Designing a minibinder for an EVE domain-containing protein

The binder covers a patch of an EVE domain-containing protein from Pasteurellaceae where several strands lie beside the helix and tail that end the chain. The surface mixes acidic side chains with an exposed tyrosine and nonpolar groups. The binder is a helical protein of 86 residues.

Target sequence: MKKYWWVNQSTKKGYAQNKIIWAPEKNKQGNRVPHWDSLFDANIGDEVIHYTDGYIVGISQVIGKAKKASNPYPDNLQWGINGKQLTIEYYEINPIHKEAIHLNIRKDDKSVFDKNGHVKQGYFFLIDDMLQQEIKKLLEKNNHEAL

Starting binder sequence: MTAADIFEGIGNFTDEDMERFFENFKAVLKATGQTISELLEEVAVEIRKRYSEEEIEEFLDKLEDYARRKKKAYQYVAYKLRQLLQ

All structures and binding effects here are model predictions, not experimental findings. Each candidate is made from the best design so far, called the reference, and compared with it. Substitutions are always in the binder.

True or false: changing Arg68 to Ala and Tyr79 to Glu would boost affinity. False; predicted affinity falls sharply. In the reference, Arg68 forms a salt bridge with target Glu89, hydrogen bonds to the Tyr90 backbone and rests on Tyr91. Binder Tyr79 hydrogen bonds to target Glu47 and lies against Ile59 and Tyr91. The candidate cannot be placed reliably on the target. Removing a positive charge and adding a negative one probably suits this acidic surface poorly, though either substitution could be responsible.

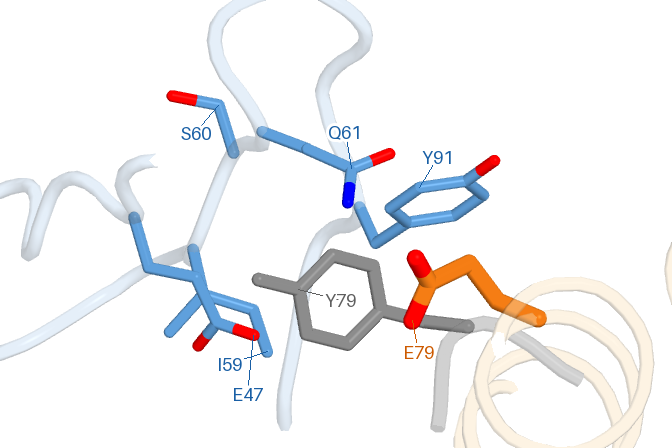
Tyr79 to Glu near target Glu47, Ile59 and Tyr91, with the old side chain gray, the new one orange and target residues blue. Only one of the repeated predictions is pictured each time, with dashes for its possible hydrogen bonds; some don't hold up in repeat predictions, and the text doesn't count them.

Do Ile36 to Thr and Glu64 to Gln leave affinity intact? Yes, predicted affinity is about the same. In the binder's third helix, Thr36 keeps a backbone hydrogen bond to target Glu140 but trades isoleucine's packing on Asn143, His144 and Leu147 for a hydrogen bond to His144. Binder Gln64 holds on to target Tyr91 and adds a hydrogen bond to Glu89. Gains and losses may cancel, and the reference stays.

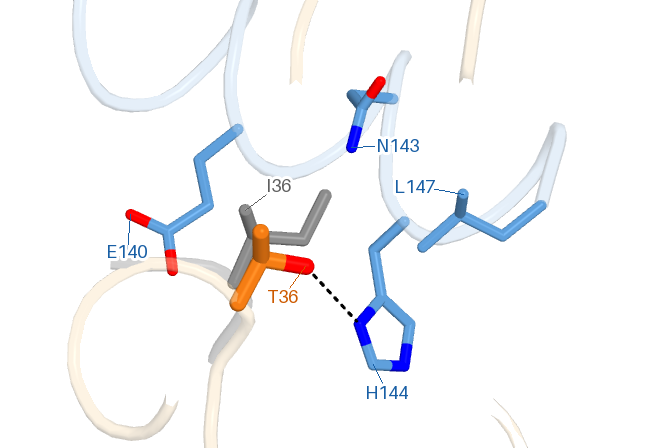
Ile36 to Thr beside target Glu140, Asn143, His144 and Leu147.

Tighter or looser binding after Ala78 to Val and Tyr79 to Phe? Tighter, by prediction. Both sit in the binder's fifth helix. Val78 grazes target Tyr91, where alanine had no lasting contact. Phe79 gives up the hydrogen bond to target Glu47, but its ring now lies against Ser60 and Gln61 as well as Glu47, Ile59 and Tyr91. Binder Gln83 moves its hydrogen bonding from target Glu47 to Lys2 and Gln61. A ring without the hydroxyl may settle in better, though the credit belongs to the pair. This candidate becomes the reference.

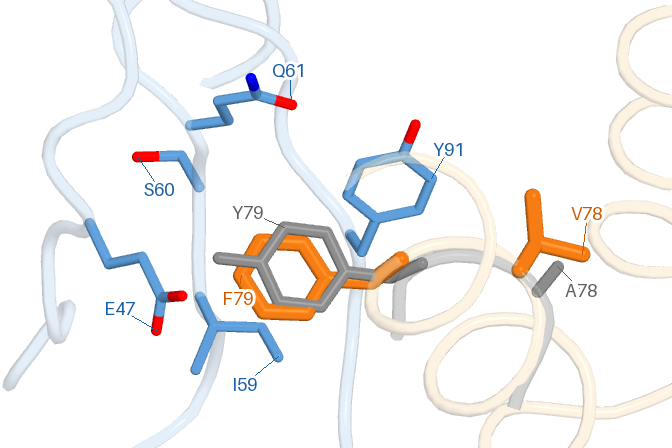
Tyr79 to Phe and Ala78 to Val, with target Glu47, Ile59, Ser60, Gln61 and Tyr91.

Would I regret ordering Tyr76 to Lys with Gln83 to Val? Probably; predicted binding is far worse. Binder Tyr76 lies against target Ile59, Leu139 and Asn143 and hydrogen bonds to Glu140, while Gln83 bonds to Lys2 and Gln61. No dependable binding arrangement emerges after the change. Lysine lacks a broad ring and valine has no polar side chain, so either loss could matter. Both are discarded.

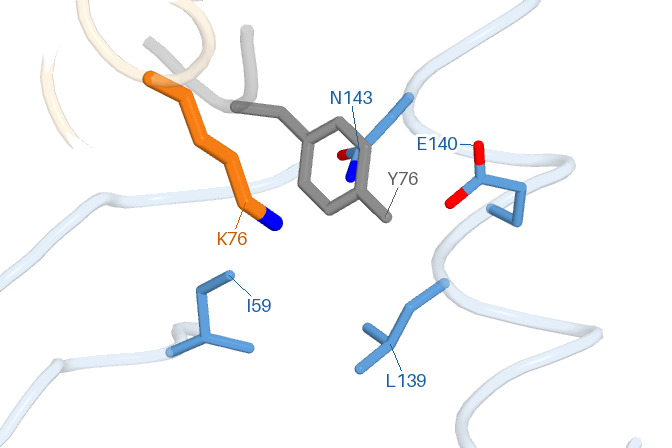
Tyr76 to Lys near target Ile59, Leu139, Glu140 and Asn143.

Should Lys80 to Pro be considered a downgrade? Yes, a large one in the prediction. Lys80 only brushes target Glu140, and proline makes no lasting contact. Elsewhere, binder Phe25 leaves target Leu147, Glu64 leaves Tyr91, and Tyr76 picks up new neighbors. Proline cannot donate the backbone hydrogen bond a helix needs, so it probably distorts the fifth helix, which carries much of the interface. Lysine stays.

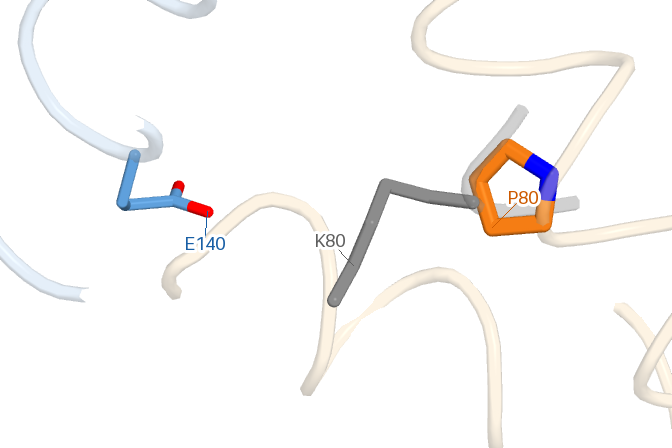
Lys80 to Pro near target Glu140.

How does the Val78 to Tyr candidate bind compared with the reference? About equally well, according to the model. The larger ring turns a glancing touch on target Tyr91 into real packing, and binder Lys80 gains a salt bridge with Glu47. However, binder Gln75 loses its hydrogen bond to the target Glu92 backbone, and Gln83 switches from Gln61 to Glu47. The exchange seems even, and valine is retained.

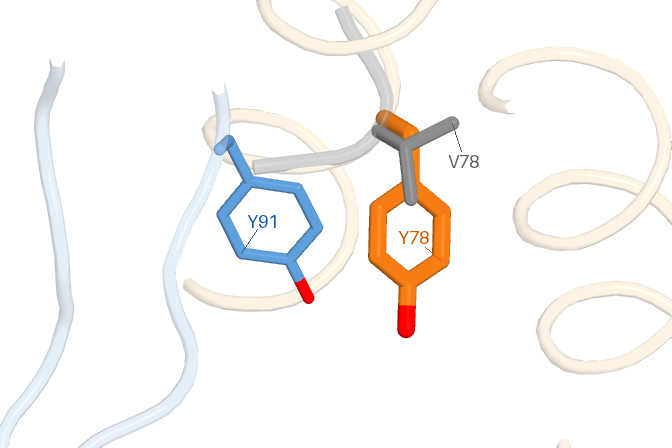
Val78 to Tyr beside target Tyr91.

True or false: Phe25 to Tyr would boost affinity. False; computed affinity stays about level. In the binder's second helix, Phe25 rests against Leu147, the target's terminal residue, whereas tyrosine only skims it. That contact appears to contribute little, and the reference is unchanged.

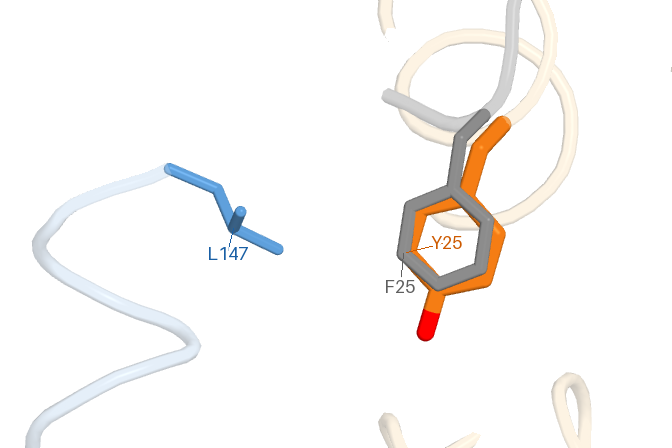
Phe25 to Tyr beside target Leu147.

Do Gln34 to Glu and Arg68 to Trp leave affinity intact? No, predicted affinity drops. Binder loop position 34 just grazes target His144 either way. Trp68, in the fourth helix, leans on target Tyr90 and Glu92 but loses arginine's salt bridge to Glu89, backbone bond to Tyr90 and packing on Tyr91. Binder Lys72 also loses its salt bridge to Glu92. Bulk is probably a poor replacement for charge here, although the added glutamate could contribute. Neither is kept.

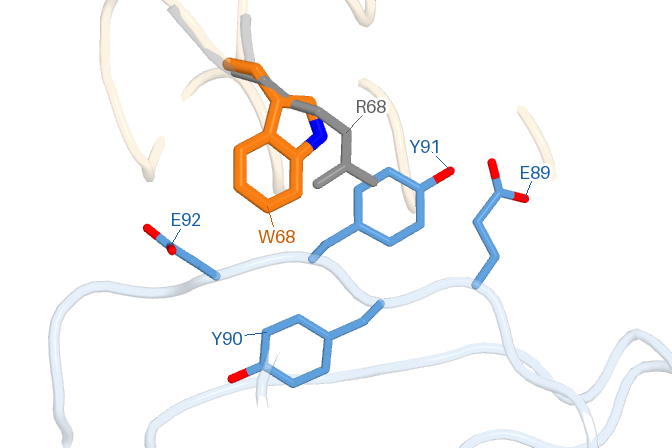
Arg68 to Trp alongside target Glu89, Tyr90, Tyr91 and Glu92.

Tighter or looser after Gln34 to Ser? Neither, really, as modelled. Serine, like glutamine, makes only marginal contact with target His144, and a hydrogen bond gained between binder Gln83 and target Glu47 brings no clear benefit. This loop position seems peripheral, and glutamine remains.

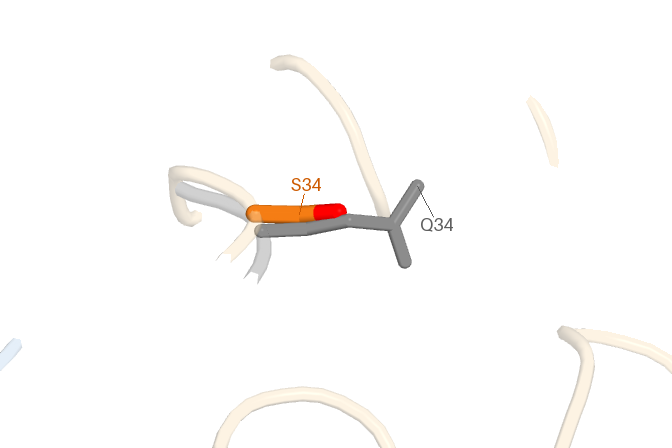
Gln34 to Ser, with no target residue close enough to be drawn.

Is Ala73 to Ile something I'd regret ordering? Probably; binding is expected to be much weaker. Both residues sit against target Ala146 and Leu147, so the direct contacts do not explain the drop. Along the same helix, binder Lys72 loses target Asn94, Phe79 loses Gln61 and Gln83 loses Lys2, while Gln75 and Gln83 gain other contacts. A bulky, branched side chain may nudge the whole helix out of place. Alanine is retained.

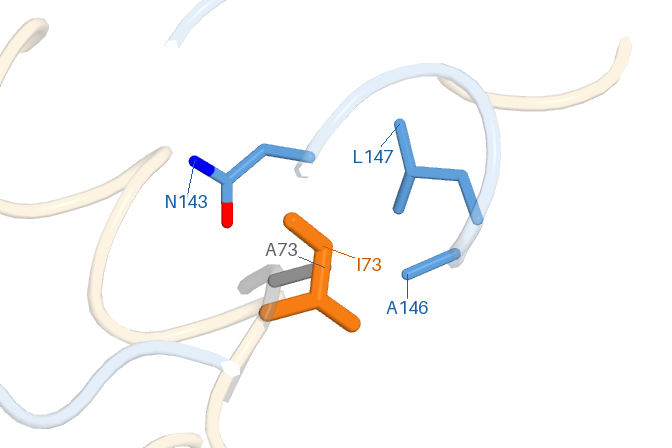
Ala73 to Ile next to target Asn143, Ala146 and Leu147.

Is Phe79 to Trp a downgrade from the reference? Yes, a predicted downgrade. Tryptophan still covers target Glu47, Ile59 and Tyr91 but misses Ser60 and Gln61. Binder Arg68 also loses its hold on target Glu89, Tyr90 and Tyr91. The double ring seems too large to sit as phenylalanine does, and it is not adopted.

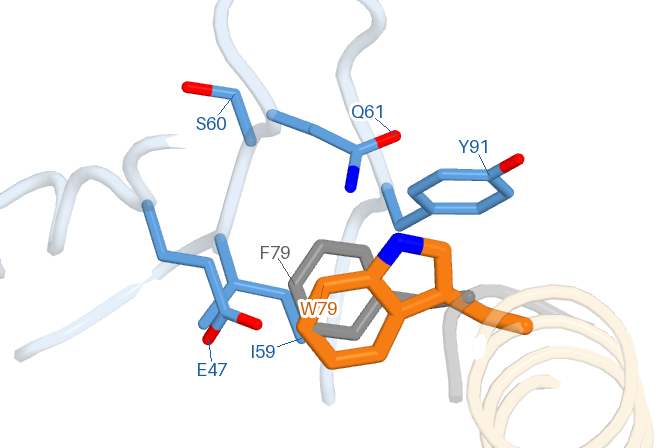
Phe79 to Trp among target Glu47, Ile59, Ser60, Gln61 and Tyr91.

How does a candidate with Glu64 to Tyr, Lys71 to Arg and Lys72 to Gln compare? It is predicted to bind more weakly. Tyr64 packs against target Glu89 and Tyr91 and bonds to the Tyr90 backbone, while binder Arg68 loses its links to Glu89 and Tyr90. Arg71 lacks lysine's hydrogen bond to the target Leu147 backbone. Gln72 keeps its packing but replaces the salt bridge to target Glu92 with hydrogen bonds to Glu92 and the Ile93 backbone. The lost charge pairs may outweigh the additions, but no single substitution can be blamed. The reference stands.

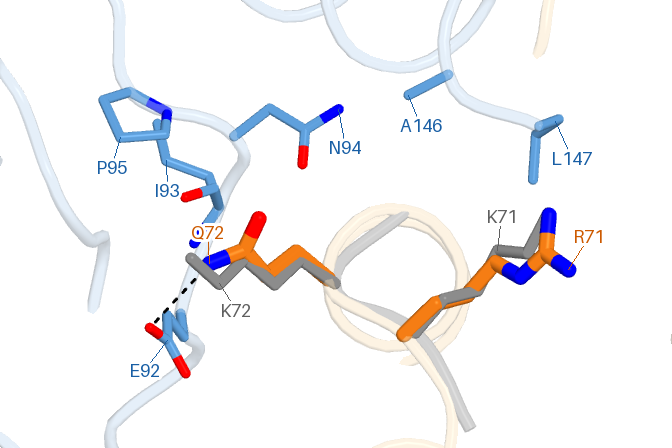
Lys72 to Gln and Lys71 to Arg, with target Glu92, Ile93, Asn94, Ala146 and Leu147.

True or false: Phe25 to Val would raise affinity. False; predicted affinity is essentially level. Valine no longer reaches target Leu147, though binder Lys26 gains a hydrogen bond to that residue's backbone and Lys72 loses its salt bridge to Glu92. As with tyrosine, the result suggests that packing from position 25 is dispensable. Phenylalanine stays.

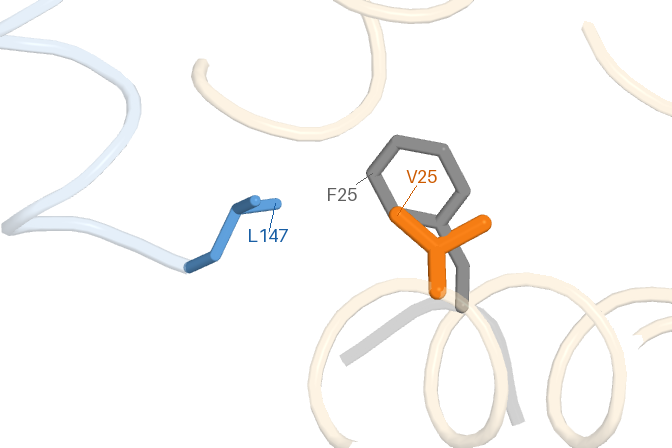
Phe25 to Val near target Leu147.

Does Lys80 to Val leave affinity intact? Predicted affinity actually increases. Valine has no lasting target contact, and lysine barely reached Glu140, so the effect is probably indirect. Binder Ala73 now packs against target Asn143, and Tyr76 against Glu140. Unlike proline, valine preserves backbone hydrogen bonding, and it may let the helix settle closer. This candidate is the new reference.

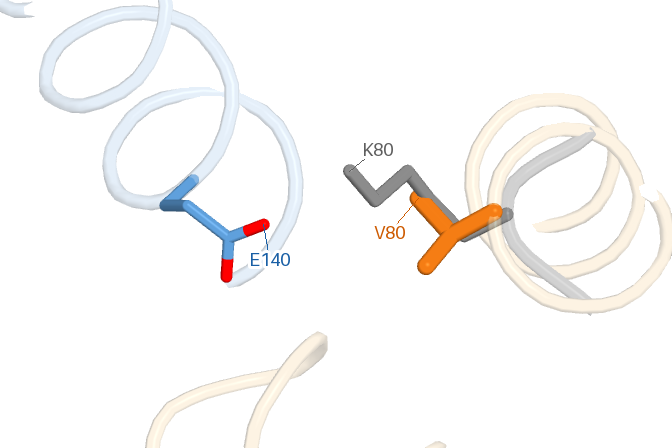
Lys80 to Val near target Glu140.

Tighter or looser after Lys71 to Tyr? Looser, in the model. From the loop before the fifth helix, Lys71 hydrogen bonds to the backbone of target Leu147. Tyrosine finds no stable partner, and binder Ala73 slips off target Asn143. Lysine's flexible, positive tip likely suits the end of the target chain, and the arginine tried earlier also missed this bond. Lysine is kept.

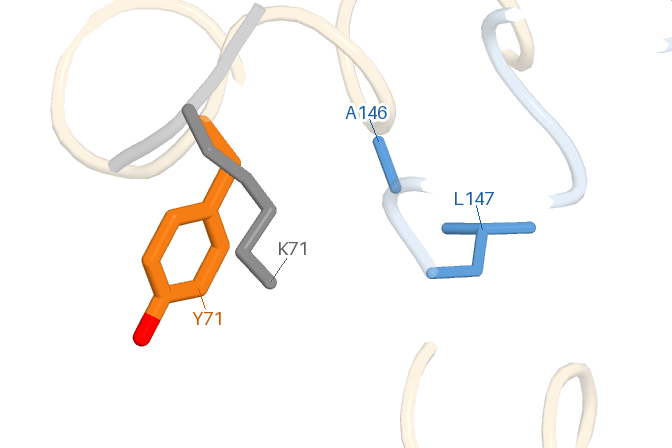
Lys71 to Tyr near target Ala146 and Leu147.

Would I regret ordering Lys26 to Tyr, Glu64 to Lys and Lys72 to Ser together? Probably; computed binding gets worse. Tyr26 rests on target Leu147 as lysine did, while the short Ser72 keeps Ile93 and Asn94 but loses Glu92. Lys64 turns a like-charge encounter with target Glu89 into a salt bridge and bonds to the Tyr90 backbone. Binder Arg82 also pairs with Glu89, but Arg68 loses Glu89, Tyr90 and Tyr91. The new pairings may merely displace a better one, though the causes cannot be separated. None is carried forward.

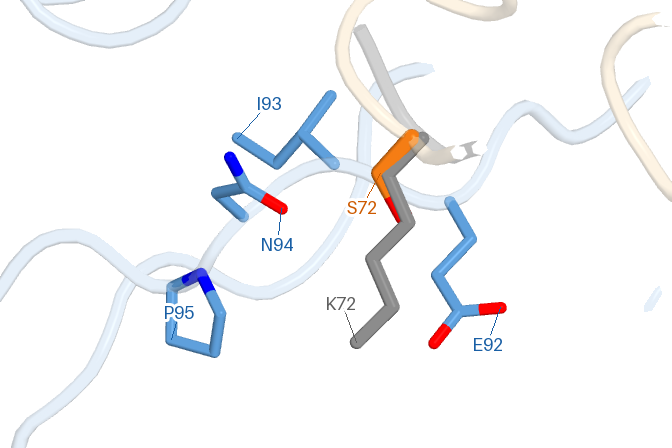
Lys72 to Ser beside target Glu92, Ile93, Asn94 and Pro95.

Should Glu64 to Asp, Asp65 to Ser and Ala73 to Gly together count as a downgrade? No, they are a predicted upgrade. Asp64 keeps glutamate's hydrogen bond and packing with target Tyr91, and still sits near the like charge of Glu89. Position 65 has no lasting contact before or after. Gly73 only grazes target Asn143, Ala146 and Leu147, where alanine packed. Binder Lys26 gains a hydrogen bond to the target Leu147 backbone and Tyr76 one to Lys136, although Tyr76 leaves Ile59 and Gln83 leaves Glu47. Less bulk and less negative charge may help, but the individual effects are unresolved. All three are kept.

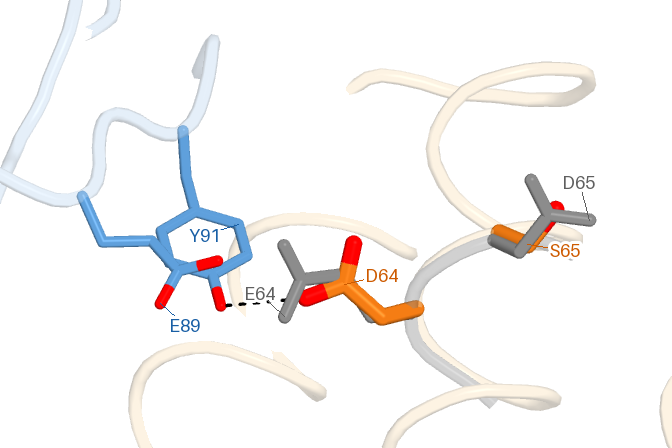
Glu64 to Asp and Asp65 to Ser, with target Glu89 and Tyr91.

That candidate is the best overall. It carries Glu64 to Asp, Asp65 to Ser, Ala73 to Gly, Ala78 to Val, Tyr79 to Phe and Lys80 to Val, and is predicted to bind far better than the starting design, with a confidently modelled interface.

Final binder sequence: MTAADIFEGIGNFTDEDMERFFENFKAVLKATGQTISELLEEVAVEIRKRYSEEEIEEFLDKLDSYARRKKKGYQYVVFVLRQLLQ

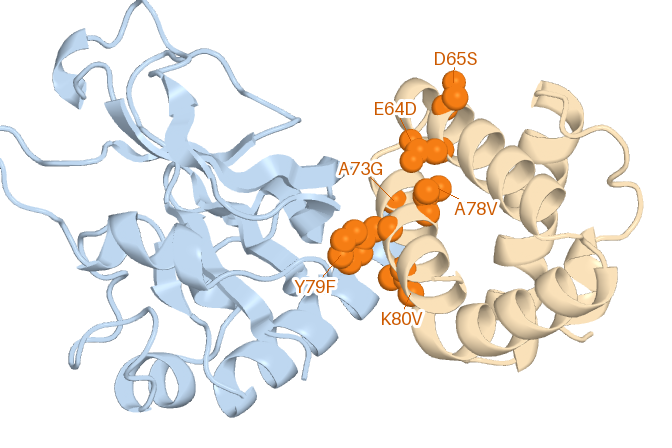
The final complex, with the target pale blue, the binder pale orange and side chains that differ from the start shown as orange spheres.

What does this target want from a binder? The predictions favor a fifth helix with Phe79 over target Ile59 and Tyr91, Tyr76 against Leu139, Glu140 and Asn143, and polar Gln83 reaching Lys2 and Gln61. They favor a small residue at binder position 73, and valine over lysine at 80. Around this core, they favor Arg68 for target Glu89 and the Tyr90 backbone, Lys71 for the Leu147 backbone, and probably Lys72 for Glu92. Support for positions 68, 72, 76 and 83 comes from combined substitutions and is less certain. Binder residues 36 and 37 hold target Glu140 through their backbones, while positions 25, 34 and 78 tolerate some variation.

The predictions argue against proline within the fifth helix, bulk at 73, tryptophan or probably glutamate at 79, and tyrosine at 71. They also discourage displacing Arg68, since every candidate that loses its salt bridge is expected to bind more weakly, whatever contacts it gains.